# Editing a minibinder against a cyanobacterial DUF4365 protein

The target was a DUF4365 domain-containing protein from Cyanophyceae.

Target sequence: MMKQDMKHFIAQRAENLAVVYLSRSHNLAIEHMRADYGLDLLVTILRDNLPTGRVFGVQVQAQEGLLQDTPVEIAFHLSPQERSYLKELPFPVCALLFTMDNDMGYGKWLRYPTANQTNPYSLAQSSWRCLDELPIEQMLKEVNAWYDQKSLPAVQLENS

Starting binder: MRREAFRALIAELASLSPVFRDEAREYSDFLDRNEDDDELFDEFISLIEISIKRVKRLLKRRQ

Co-folded model of the target and the binder:
Amino acid sequence: MMKQDMKHFIAQRAENLAVVYLSRSHNLAIEHMRADYGLDLLVTILRDNLPTGRVFGVQVQAQEGLLQDTPVEIAFHLSPQERSYLKELPFPVCALLFTMDNDMGYGKWLRYPTANQTNPYSLAQSSWRCLDELPIEQMLKEVNAWYDQKSLPAVQLENS
Amino acid sequence: MRREAFRALIAELASLSPVFRDEAREYSDFLDRNEDDDELFDEFISLIEISIKRVKRLLKRRQ
């Protein structure tokens, strides 16, 4: 039986692994969320070391066992309260899932940057991608493309 | 013995990135408040070793 301390350390570990992964880019500022409603991190995209108005959220989960017999979609869980909260956010949100037994990490968009703009309340239907094969710059490209298409540019931050 | 191995891995994790500074402190506090328990420490040691490998790979590819 795993002690409550083990569950705490596993969750903390996964959040720290997410920060290490995101920090592979020098163009991100990462904030830890204090309220636990469904976002663990808020990430601001930087340009020339200055914040832009472009952000995305990250939810981090840890899987204590191997996913050998369970698809990642089944292992990843959002409570109804979390799903409701995430659907209302006005920016992209990704999930990062770390399996603790085999050094694997996975990522996908939960509230995605490339959905057509007709349904901002759907959770993304994107596939899980192995983080070892996903450069963080690809995720940044996807977020930036989403902001470029919204017609709500970060004009005020660019003029500052 | 296992306590010593656990502490060494905590120190290694903390040395890889400041991101793990708070985690390392919490592990040290955990060690201080628990008696030696080989089964418990073996579980923690295994998970830390896997994480150290992951972090080293992530930091290497950052370049």
């Amino acid at each position: 039986m795993m002690k409550q301390d083990m569950k705490h350390f596993i969750a903390q570990r996964a959040e720290n692994l997410a920060v290490v992964y995101l920090s592979r880019s020098h163009n991100l500022a990462i904030e830890h969320m204090r309220a636990d409603y469904g976002l663990d991190l808020l990430v601001t995209i930087l340009r020339d070391n200055l914040p832009t108005g472009r952000v995305f959220g990250v939810q981090v989960q840890a899987q204590e066992g191997l996913l050998q017999d369970t698809p990642v979609e089944i292992a990843f869980h959002l409570s109804p309260q979390e799903r409701s909260y995430l659907k209302e956010l006005p920016f992209p949100v990704c999930a990062l899932l770390f399996t603790m037994d085999n050094d694997m990490g996975y990522g996908k968009w939960l509230r995605y940057p490339t959905a057509n703009q007709t349904n901002p309340y759907s959770l993304a239907q994107s596939s899980w991608r192995c983080l070892d094969e996903l450069p963080i710059e690809q995720m940044l490209k996807e977020v930036n493309a989403w902001y470029d298409q919204k017609s709500l540019p970060a004009v005020q931050l660019e003029n500052s | 013995m296992r306590r010593e191995a656990f502490r060494a891995l905590i120190a290694e994790l903390a040395s890889l990135s400041p991101v793990f500074r708070d985690e390392a402190r919490e592990y040290s506090d955990f060690l201080d408040r628990n008696e030696d328990d080989d089964e418990l420490f073996d579980e923690f040691i295994s998970l830390i070793e896997i994480s150290i490998k992951r972090v080293k790979r992530l930091l290497k590819r950052r370049q």

Every structure and every effect on binding described here was computed rather than measured.

## F20Y, E23D and L47M

We begin with three binder edits. F20 had rested on target N16 and V20, and L47 on target M6, I10 and M100. E23 had formed a salt bridge with target R13 and a hydrogen bond with N16. Predicted affinity fell sharply from the starting design. No reliable pose emerged, and we cannot single out a culprit.

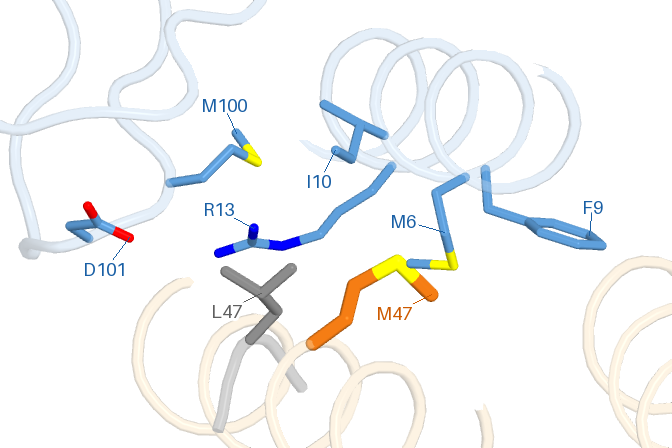
Binder edit L47M near target M6, I10 and M100, with the old side chain gray, the new one orange and target residues blue. Each close-up shows one of several predicted models, with close polar atoms joined by dashes; the discussion ignores those that don't recur across predictions.

## F20W

Next, binder F20 alone became tryptophan, at its contact with target N16 and V20. Again predicted affinity dropped steeply. The binder could not be placed with confidence, perhaps because the larger ring lacked room.

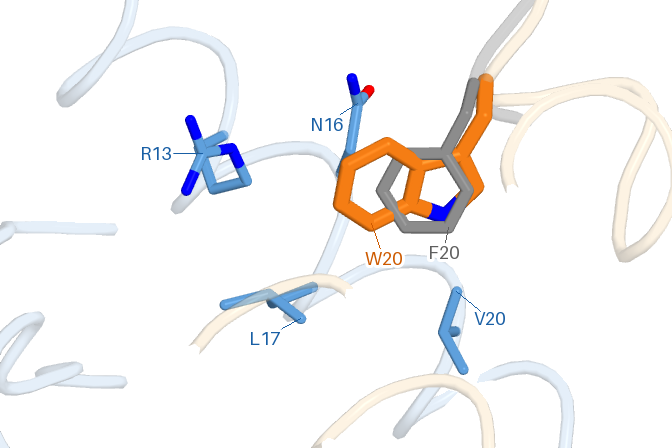
F20W, overlaid on the earlier pose, beside target N16 and V20.

## E26F

Binder E26, on helix 2, had hydrogen-bonded to target H8 and Q12. With phenylalanine there, predicted affinity fell. The pose was uncertain, but this ring cannot replace those bonds, which may explain the loss.

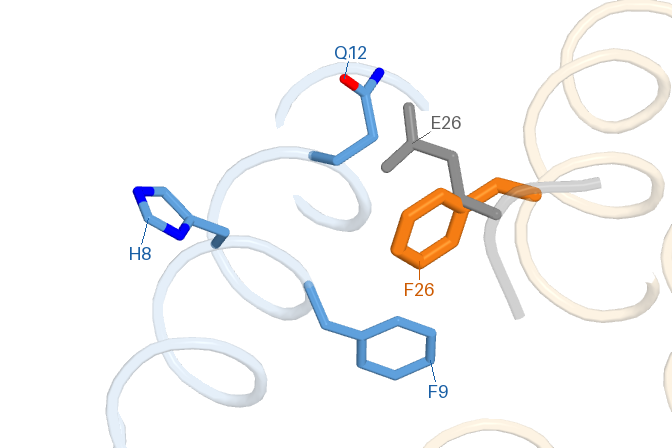
E26F beside target H8, F9 and Q12.

## F44Y

Now to helix 3, where binder F44 had lain against target M6 and F9. Tyrosine raised predicted affinity, and this variant became the running best. Y44 kept both contacts and added a hydrogen bond to the backbone of M6, the likely source of the gain.

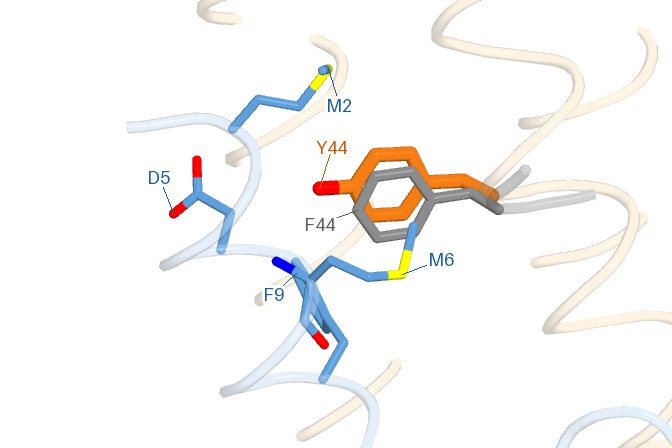
F44Y beside target M6 and F9.

## E23D, Y44K and V55R

This variant shortened binder E23, the partner of target R13, and replaced Y44 on target M6 and F9. It also changed V55, which had only grazed target L17. Predicted affinity fell far below the running best. Without a dependable pose, the contacts offered no explanation.

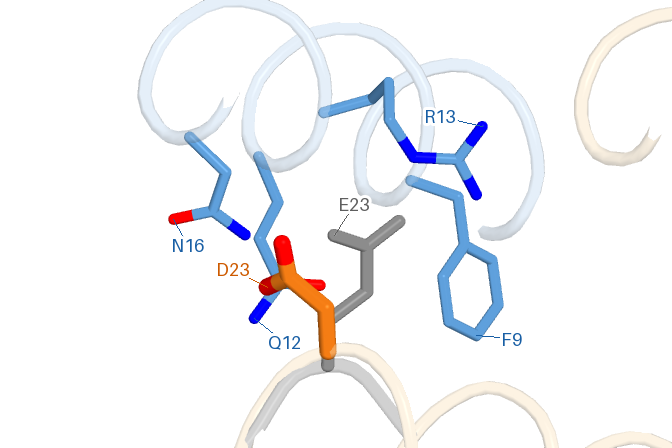
E23D, overlaid on the earlier pose, near target Q12, R13 and N16.

## Y44E

Here binder Y44, with its hydrogen bond to target M6 and its contact with F9, gave way to glutamate. Predicted affinity rose sharply, making this the running best. E44 still touched M6 and formed a salt bridge with target R13. That arginine also gained a contact with binder L13 and lost its hydrogen bond to binder Y27. An acid plausibly suited this positively charged neighborhood, though the bridge itself need not explain the whole gain.

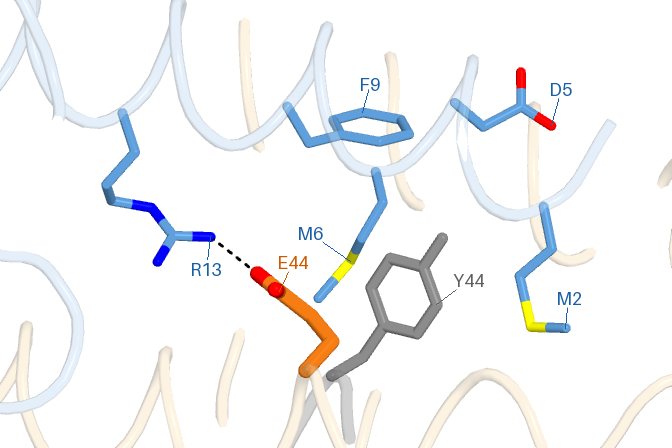
Y44E among target M6, F9 and R13.

## L58F

Binder L58 had leaned on target V20 and R24. When it became phenylalanine, predicted affinity fell. The ring kept V20 and reached target Y21 and F98, but the R24 contact disappeared, as did the salt bridge from binder R54 to target D103. Those losses may have outweighed the added packing.

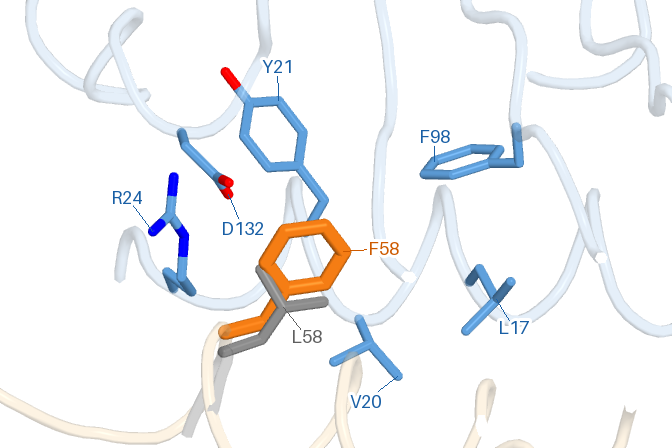
L58F among target V20, Y21, R24 and F98.

## E26K, Y27E and E44N

All three of these binder edits altered charge. E26 had bonded to target H8 and Q12, Y27 had touched target F9, and E44 had met target M6 and R13. The result was a large fall in predicted affinity, with no trustworthy pose. Disturbed charge pairing was a possible cause, but the edits could not be separated.

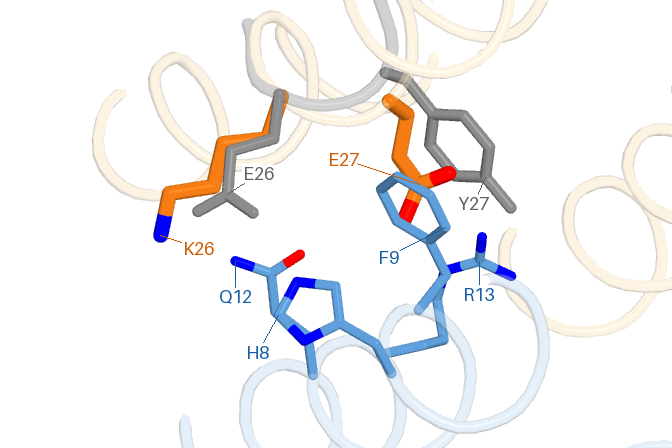
E26K and Y27E, overlaid on the earlier pose, near target H8, F9, Q12 and R13.

## Y27G, I48E and R62M

Before these edits, binder Y27 had sat against target F9 and binder I48 against target R13, while binder R62 had just brushed target S23. Predicted affinity plunged, and the binder's placement became uncertain. Glycine removed a ring and may have loosened helix 2, although either other edit could have contributed.

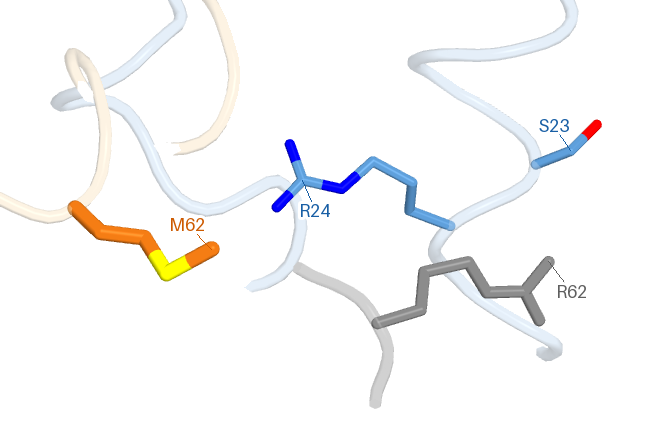
R62M, overlaid on the earlier pose, beside target S23 and R24.

## E23K, I50A and R61S

This variant reversed the charge of binder E23 beside target R13. It also trimmed I50, which had touched target D101 and N102, and removed R61's positive charge near target R24. Predicted affinity fell a long way. No clear pose resulted, so repulsion between K23 and target R13 remained only a plausible reason.

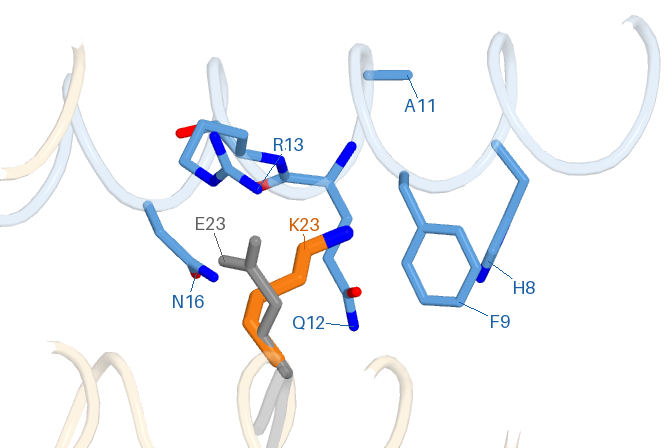
E23K, overlaid on the earlier pose, near target Q12, R13 and N16.

## V19A, E26D and R62Y

Binder V19 had contacted target N16, V19 and V20. Binder E26 had bonded to target H8 and Q12, and R62 had scarcely reached target S23. With all three edited, predicted affinity held about level, and the running best stayed.

A19 still touched target V19, D26 kept the bond to target Q12, and Y62 lay against target R24 and bonded to its backbone. Gains and losses may have cancelled. Notice that binder E44 lost its bridge to target R13 while binder Y27 regained a hydrogen bond there, suggesting that this bridge was replaceable.

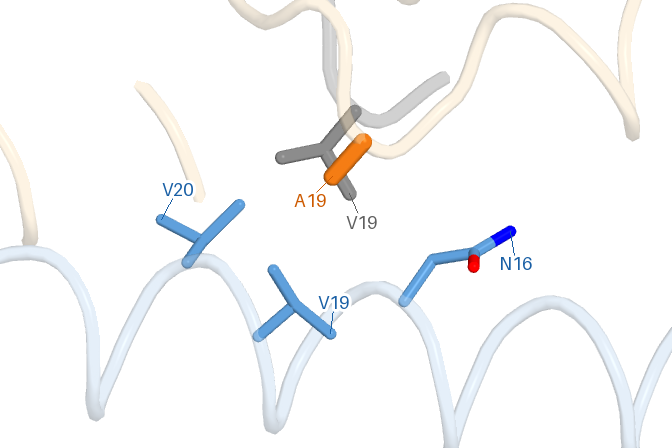
V19A beside target N16, V19 and V20.

## R54K

Binder R54 had nestled against target L17 and F98, bridged to D103, and hydrogen-bonded to the backbones of T99, N102 and M104. Lysine lowered predicted affinity. It retained the backbone bonds but lost the salt bridge and the F98 contact. Arginine's broad, flat tip probably served more partners at once.

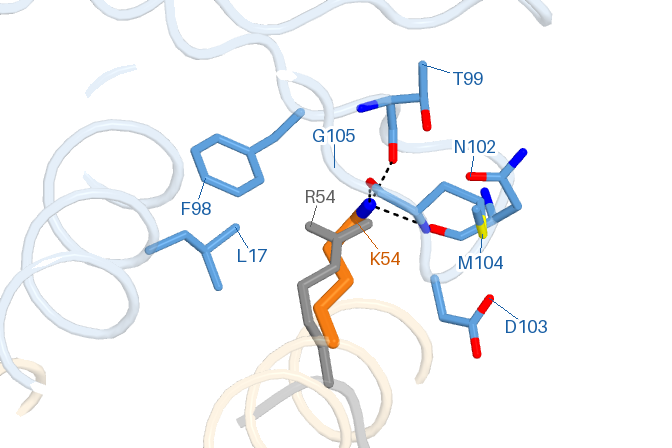
R54K among target L17, F98, T99, N102, D103 and M104.

## E23Q, L40A and R54K

The same edit beside target D103 now came with two others, neutralizing binder E23 opposite target R13 and shortening binder L40, which had touched target M2. This time the fall in predicted affinity was steep, and no convincing pose remained. Since R54K alone had cost less, one or both companions probably added damage.

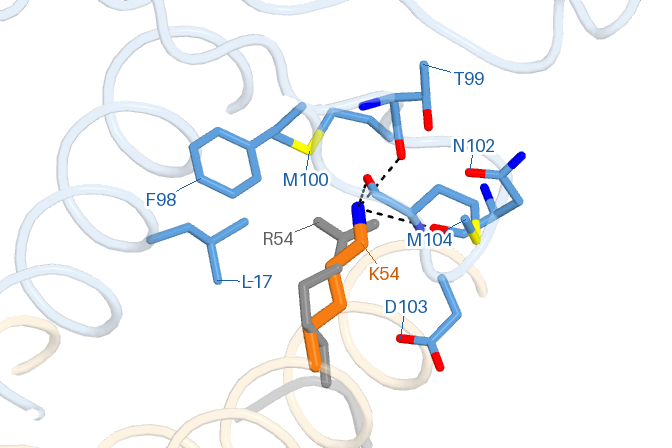
R54K near target L17, F98 and D103.

## I50V, S51G and R61S

Three side chains on binder helix 3 shrank. I50 had touched target D101 and N102, S51 had hydrogen-bonded to target R13, and R61 had stood near target R24. Predicted affinity dropped heavily.

V50 contacted target D103 instead, and S61 bonded to R24. G51 hardly reached R13, which also lost its contact with binder L13 and its bridge to binder E44. Weaker support around R13 may have mattered, though no edit was tested alone.

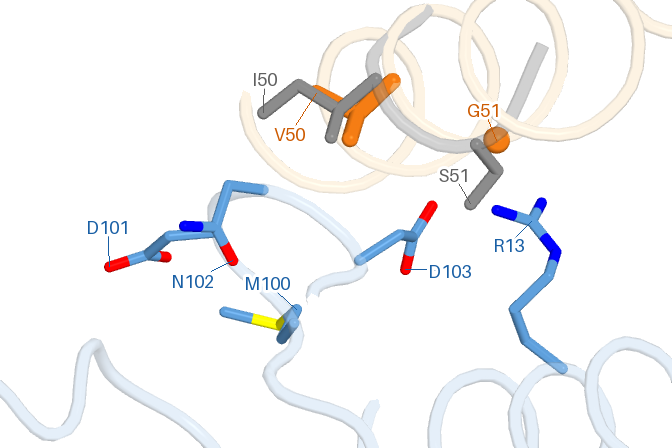
I50V and S51G near target R13, D101, N102 and D103.

## E23S

Binder E23, partner to target Q12, R13 and N16, now changed by itself to serine. That was enough for predicted affinity to fall sharply. The pose was unresolved, but a short, neutral side chain could not supply the salt bridge. Every variant that altered E23 had fared similarly, consistent with a need for both its reach and its charge.

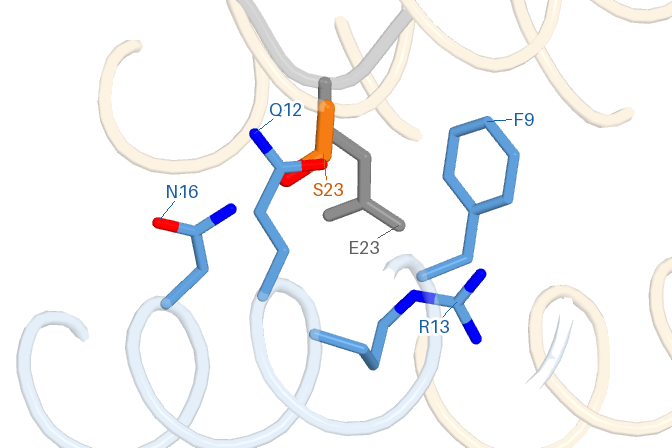
E23S, overlaid on the earlier pose, near target Q12, R13 and N16.

## S17H, L47Y and L58F

Binder S17, in a loop, had skimmed target V20. L47 had rested on target I10 and D101, and L58 on target V20 and R24. With these three edits, predicted affinity rose, giving a new running best.

H17 settled against V20, and Y47 added contacts with target E64 and M100. F58 touched target V20, Y21, R24 and F98, and this time binder R54 kept its bridge to target D103. Broader packing probably helped. Because L58F alone had lowered predicted affinity, the gain apparently needed at least one of its companions.

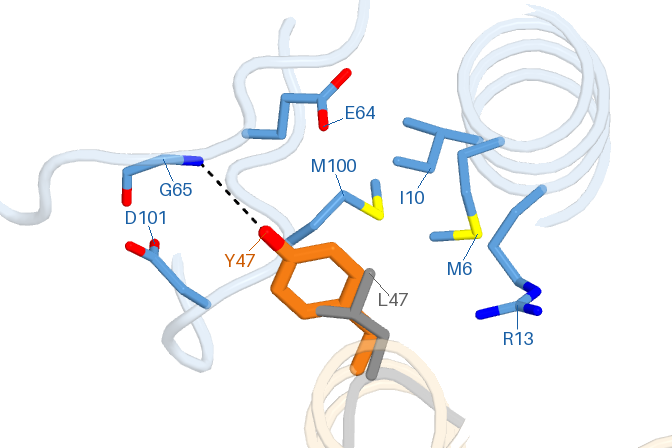
L47Y among target I10, E64, M100 and D101.

## The design and its interface

That last variant was the overall best. It carried S17H, F44E (by way of tyrosine), L47Y and L58F, and its predicted affinity stood far above the start.

Final binder: MRREAFRALIAELASLHPVFRDEAREYSDFLDRNEDDDELFDEEISYIEISIKRVKRFLKRRQ

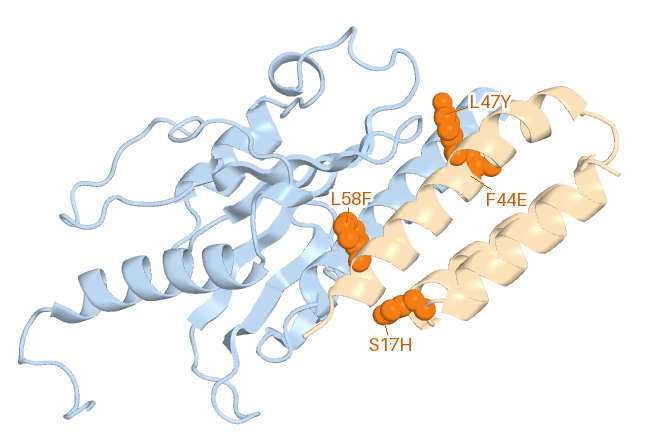
The final complex, with the target pale blue, the binder pale orange and side chains that differ from the start as orange spheres.

So what did this target want? The predictions favored a binder that surrounded target R13, with glutamates at positions 23 and 44 and, less certainly, a hydrogen-bonding serine at 51. They preferred arginine to lysine at binder position 54, facing the target's T99 to M104 stretch. Binder position 26 suited an acid able to bond to target Q12.

Ring size depended on place. Phenylalanine beat tryptophan at binder position 20, while H17, Y47 and F58 were favored as a set. The predictions argued against replacing E23, putting phenylalanine at 26, or adding F58 alone. Glycine in the interface helices also looked risky, although it was only tried alongside other edits.